Engineer: A valine on a target helix stands out, ringed by binder side chains. The target is a non-specific protein-tyrosine kinase from Clostridiaceae, possibly one domain of it, and the design is a 79-residue minibinder.

Target: MKSNLVTLTDSKSVAAEAYRTLRTNIQFSSYDQEVRVITVTSSRPAEGKSTVACNMAITFAENGKKVLLVDTDLRRPTVHKKFKLPNSLGIVNLIMNMEMLDEVVHHNVTEGLDIITSGVIPPNPSELLGSRKFQRFVDEMRDQYDTIILDSPPLLAVTDAQVLTTLSDGTVVVAQHGVTKKDEISQAKDLLEKVKGNILGVVLSQIPPEDNGYYYYYSYEDKKTAAAKNARRSKK

Starting binder: MDKKKILYMFIFPSAESGKKLLKFLEDELRYYEDPDKYRLESFYLGTDDPKDVDTEFVKGFIAAAKKQIKIAEKVEAKQ

Co-folded model of the target and the binder:
């Protein structure tokens, strides 16, 4: 198992205990409302949202709970990579044919945790996630699981996470120390408030830079910066 | 109805790393409160105008970091 899933590889660590504290705080802070469907998002790509979503799913399932993790980042899906699962079938296929539920669900990937990966990336991710079929899927899964975690795409890039927030009981926004700008957190908060989303909290992570996820994020910013510099040189 | 409380949480690998994060957050708050005296090199800001920055979330993270560091210390003491 890759080191990104600290709740599996080092279950008694400080980091794993932080995820258990997060679980407890979410359950405690929602005393008046049951929080069953949670969207996990970030402001920008590669800020660790999928790692947080995966570790949350693992820890929520530890207490004899039945948990479903769905990869709803239909633009850059990573859940199948983090759990080393096939991804030829997933939520995309299931929404088109609900009879496929038993074929697309990976049961008991870890104790109490079922996973639906993205499947093949569709041409119209926002329309699929905003469809009545997807809403019915979420509603039906509420009856079968104690908690449903939706790993969503970033807020500032696309509208998908705002759609998912409207289907969720709460949303967790992930930020990365040393990377996420403070105005981006405020912008993400504002976008969620516009759809009257229930913002459960903001999680700040310090993901080690040796991970492929951190290298990917840093390279992404370098590529954008390099492209901008090359464009200016071409104009000269 | 009153403004809903937003949960601030930190995921860090040790109490030592959490204390470094706390120091960074405190320096960041100092910058926003006195930008002529302090300079930041991380948390790449789109603006360095402190009048445009809402420090509420920085203060929230500072309070949360102090609590999470205490939890981390307890975990480490049991190991």
């Amino acid at each position: 198992m890759k080191s990104n899933l600290v709740t599996l590889t080092d279950s008694k660590s400080v980091a794993a205990e932080a995820y258990r504290t997060l679980r407890t705080n979410i359950q405690f802070s929602s005393y008046d409302q049951e929080v069953r469907v949670i969207t996990v998002t970030s402001s920008r790509p590669a800020e660790g949202k999928s790692t947080v979503a995966c570790n949350m799913a693992i820890t929520f399932a530890e207490n004899g709970k039945k948990v479903l993790l769905v990869d709803t980042d239909l633009r850059r899906p990573t859940v199948h990579k983090k759990f080393k699962l096939p991804n030829s079938l997933g939520i995309v296929n299931l929404i088109m044919n609900m009879e496929m539920l038993d074929e697309v669900v990976h049961h008991n990937v870890t104790e109490g945790l079922d996973i639906i990966t993205s499947g093949v990336i569709p041409p119209n991710p926002s329309e699929l996630l905003g469809s009545r079929k997807f809403q019915r899927f979420v509603d039906e899964m509420r009856d079968q699981y104690d908690t449903i975690i939706l790993d969503s795409p970033p807020l500032l890039a696309v509208t998908d996470a705002q759609v998912l927030t409207t289907l969720s009981d709460g949303t967790v926004v992930v930020a990365q120390h040393g990377v996420t700008k403070k105005d981006e957190i405020s912008q993400a908060k504002d976008l969620l408030e516009k759809v009257k989303g229930n913002i459960l909290g903001v999680v700040l992570s310090q993901i080690p830079p040796e991970d492929n996820g951190y290298y990917y994020y840093y390279s992404y910013e370098d590529k954008k910066t390099a492209a901008a510099k090359n464009a200016r040189r071409s104009k000269k | 109805m009153d403004k809903k409380k937003i949960l601030y949480m930190f995921i860090f690998p040790s109490a030592e790393s959490g204390k470094k994060l706390l120091k960074f957050l405190e320096d960041e708050l100092r910058y926003y409160e006195d930008p002529d005296k302090y300079r930041l090199e991380s948390f790449y800001l789109g603006t360095d105008d402190p009048k445009d920055v809402d420090t509420e979330f920085v203060k929230g993270f500072i309070a949360a970091a102090k609590k999470q560091i205490k939890i981390a210390e307890k975990v480490e003491a049991k190991q």

Analyst: That valine is V14. Nearby, the binder's strand pairs with the target's strand around V202 and L204. All structures and binding effects here are computed rather than measured, and may be mistaken.

Engineer: The first step is A72W, in the binder's second helix, where alanine rests against target V14. Does predicted affinity rise or fall?

Analyst: It falls sharply, and the binder can no longer be placed reliably. Tryptophan probably needs more room than there is.

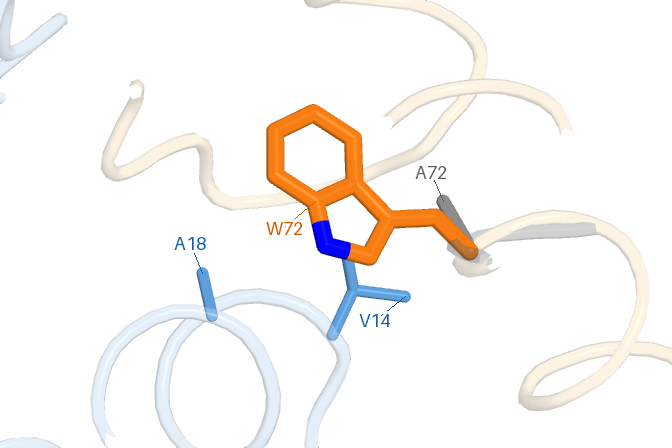
A72W near target V14 and A18, with the old side chain gray, the new one orange and target residues blue. Only one of the repeated predictions is pictured each time, with dashes for its possible hydrogen bonds; the text counts only contacts that most of the models share.

Engineer: Y44A changes a binder loop residue with no steady target contact. Is the modelled binding stronger or weaker?

Analyst: Much stronger, so this becomes the parent sequence. The binder shifts, A44 forms a backbone hydrogen bond with target G178, and binder F10 and P13 reach target I207 to P209. Removing the ring may let the loop backbone approach.

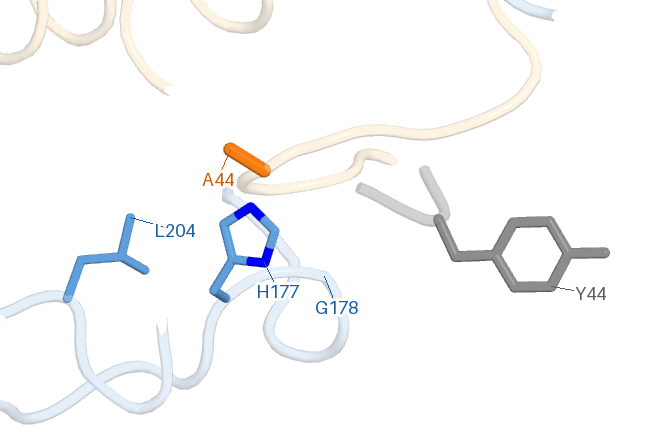
Y44A with target H177, G178 and L204.

Engineer: In the binder's strand, F10 touches target L204 and I207. True or false: F10V is predicted to beat the parent sequence.

Analyst: True, and it carries forward. Valine keeps only L204, and the pose moves. Binder P13 leaves target P208 and P209, while binder I11 gains a backbone hydrogen bond with target Q206. A smaller, strand-favoring residue may improve the pairing.

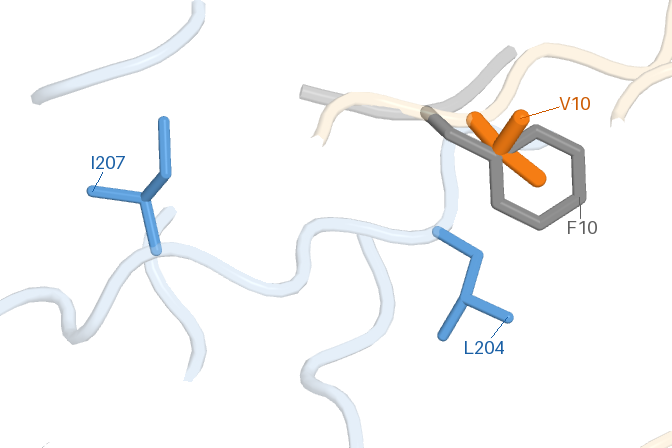
F10V with target L204 and I207.

Engineer: Binder loop residue F43 has no lasting contact with the target. Does F43G outperform the parent sequence?

Analyst: No, they are predicted to perform alike, so F43 stays. Glycine makes no steady contact either, suggesting that the ring matters little to the interface.

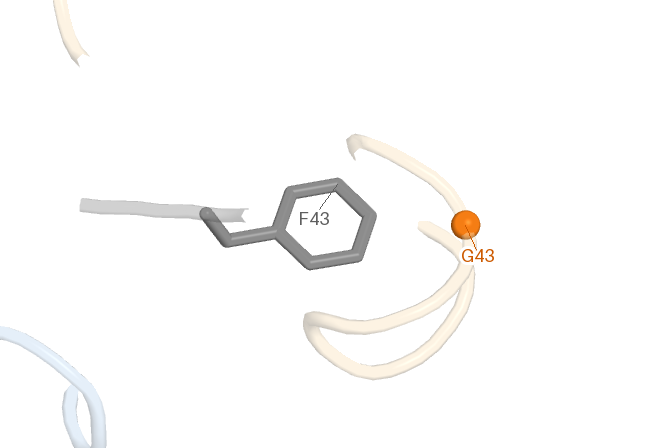
F43G, with no target residue close enough to draw.

Engineer: A72K returns to the binder alanine against target V14. Is affinity gained or lost?

Analyst: Lost, in the prediction. Lysine still touches V14, but binder V75 leaves target V14 and E17, and binder Q68 leaves target T21. Together with tryptophan, this suggests the helix needs a small residue here to sit close.

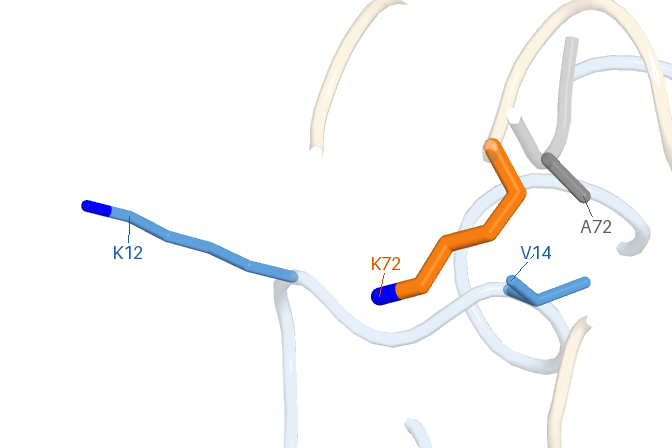
A72K with target K12 and V14.

Engineer: Binder loop residue P13 only grazes target V14, Q206 and I207. Is P13F a stronger binder or a weaker one?

Analyst: Neither is expected, and proline stays. Phenylalanine lies against target I207, P208 and Y217, but the contacts don't explain why that brings no benefit.

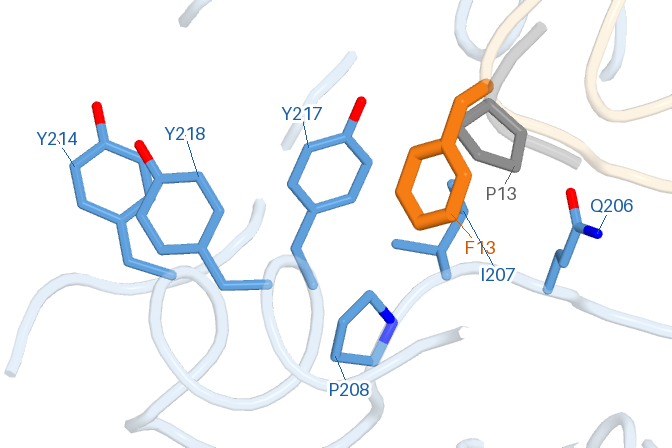
P13F with target Q206, I207, P208 and Y217.

Engineer: M9, in the binder's strand, meets target A18, T21 and L22. True or false: M9Y would do better than the parent sequence.

Analyst: False, the prediction is a tie, so M9 remains. Tyrosine touches target L22, N25 and V203, while binder I6 and L7 lose some packing. The backbone bonds to target V202 and L204 survive, which may explain the tolerance.

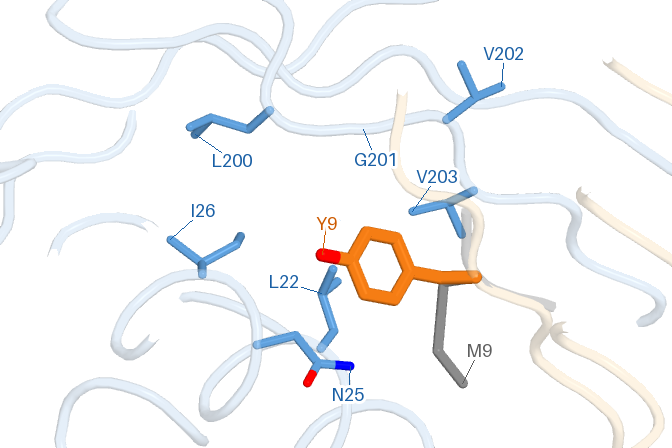
M9Y with target L22, N25, V202 and V203.

Engineer: S17, in the binder's first helix, has a backbone hydrogen bond to target Q206. Does S17Q improve binding?

Analyst: No, computed binding is about the same, and serine stays. Glutamine keeps that bond, which presumably depends little on the side chain.

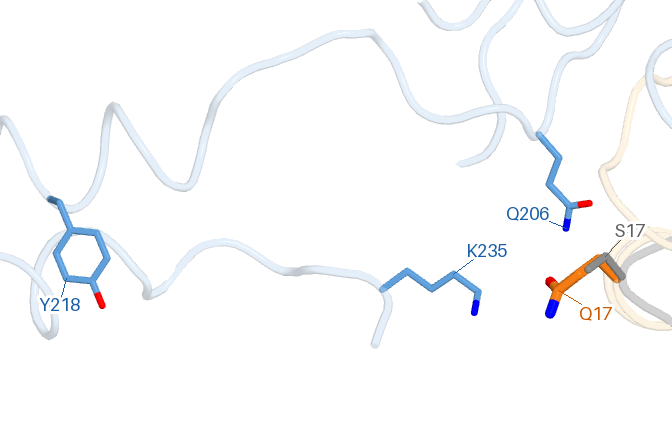
S17Q with target Q206, Y218 and K235.

Engineer: F61, in the binder's second helix, covers target V202 and L204. Does F61R lose or gain affinity?

Analyst: It is predicted to lose a great deal. Arginine only brushes L204, and binder S17 loses its bond to target Q206. A charged group is probably a poor cover for this hydrophobic patch.

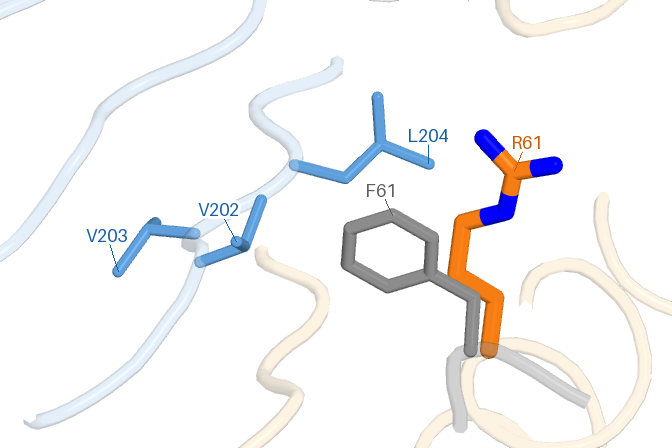
F61R with target V202, V203 and L204.

Engineer: Binder loop residue T47 hydrogen-bonds to target D183. Which describes T47Y, stronger or weaker?

Analyst: Stronger, as modelled, and it becomes the parent sequence. Tyrosine itself only skims target K181 and N230. However, binder A44 gains a hydrogen bond to target H177, and binder G46 and D48 gain bonds to target K182. The benefit may come from the neighboring loop settling into place.

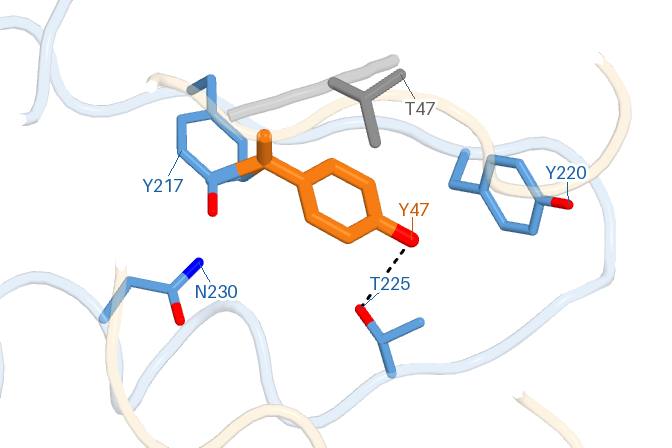
T47Y with target Y217, Y220, T225 and N230.

Engineer: M9F replaces the binder methionine against target A18, T21 and L22. True or false: it would outperform the parent sequence.

Analyst: False, they are expected to tie, and methionine is kept. Like tyrosine, phenylalanine meets target L22, N25 and V203 and preserves the strand pairing, while binder L7 loses some packing. The rings seem to trade one set of contacts for another.

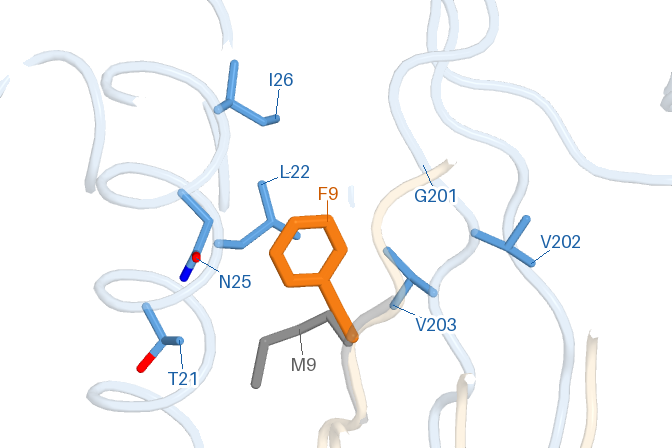
M9F with target T21, L22, N25 and V203.

Engineer: F12, in the loop after the binder's strand, lies against target V14 and Q206. Does F12N bind better?

Analyst: No, predicted binding is far worse, and no dependable bound arrangement emerges. Losing the hydrophobic contact with V14 is a plausible cause, though there are no reliable new contacts to inspect.

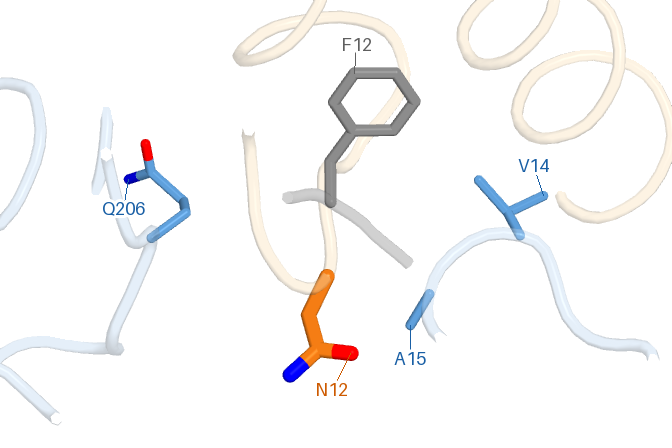
F12N with target V14, A15 and Q206.

Engineer: Binder loop residue G46 bonds through its backbone to target T180 and K182. Does G46I raise or lower affinity?

Analyst: It lowers predicted affinity. Isoleucine holds no steady contact, binder A44 loses its bonds to target H177 and G178, and binder D48 comes near target D183, another negative charge. The branched side chain may distort the loop.

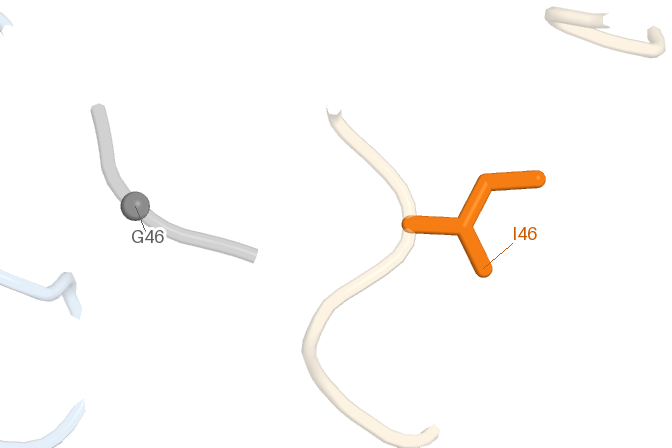
G46I, with no target residue near enough to show.

Engineer: G46S puts a smaller side chain on that glycine bonded to target T180 and K182. Stronger or weaker than the parent sequence?

Analyst: Weaker, by prediction. Serine just grazes target K181, the same negative charges approach, and binder I11 loses its backbone bond with target Q206. Since both replacements lose glycine's bonds, the loop probably needs its flexibility or its lack of a side chain.

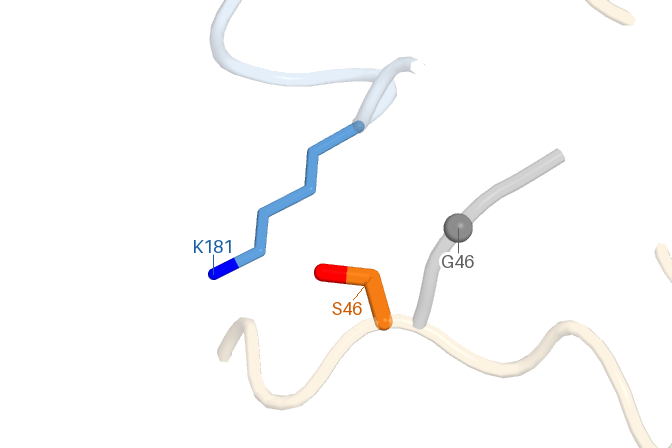
G46S with target K181.

Engineer: F12Q changes the binder ring against target V14 and Q206. True or false: it would beat the parent sequence.

Analyst: False, it is expected to underperform. Glutamine keeps Q206 but loses V14, the binder shifts, and its A44 loses the bonds to target H177 and G178. Both polar replacements point to a need for hydrophobic bulk here.

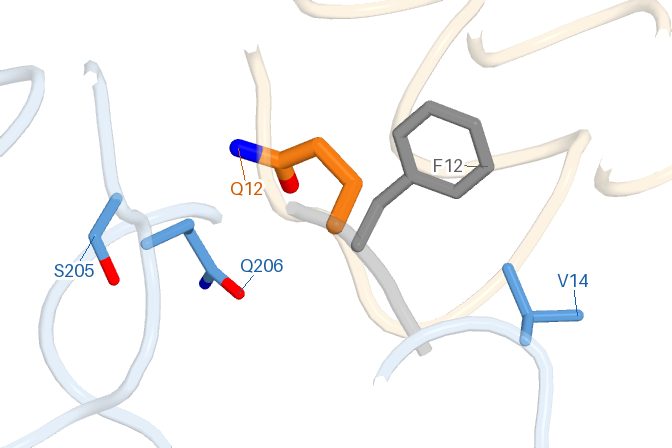
F12Q with target V14, S205 and Q206.

Engineer: Which design ranks highest overall?

Analyst: The one carrying Y44A, F10V and T47Y. It is predicted to bind far better than the start, with a confidently modelled interface.

Final binder: MDKKKILYMVIFPSAESGKKLLKFLEDELRYYEDPDKYRLESFALGYDDPKDVDTEFVKGFIAAAKKQIKIAEKVEAKQ

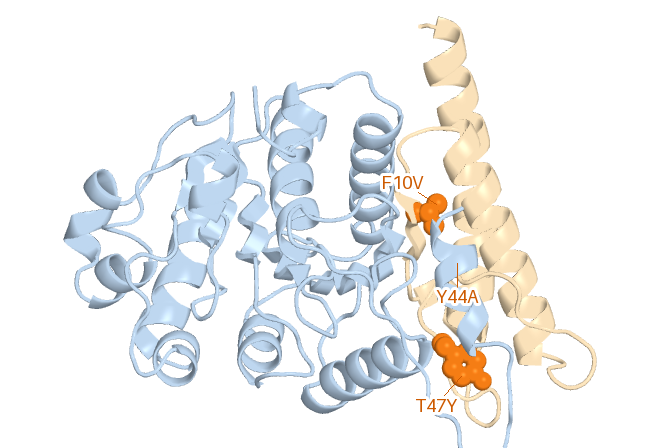
The final complex, target pale blue and binder pale orange, with the side chains from F10V, Y44A and T47Y as orange spheres.

Engineer: What does this target want from a binder?

Analyst: The predictions favor a binder strand whose L7, M9 and I11 pair with the target backbone from L200 to Q206, with their hydrophobic side chains against the target helix. Binder position 9 also accepts aromatic rings, while position 10 does better with valine than phenylalanine. Target V202 and L204 suit a hydrophobic cover such as binder F61, and target V14 suits the ring of binder F12 alongside a small residue at 72.

They also favor a binder loop that hydrogen-bonds along target H177 to D183, with alanine at 44, glycine at 46 and tyrosine at 47. The mutations to avoid are those that add bulk at binder position 72, a side chain at 46, a polar amide at 12 or arginine at 61.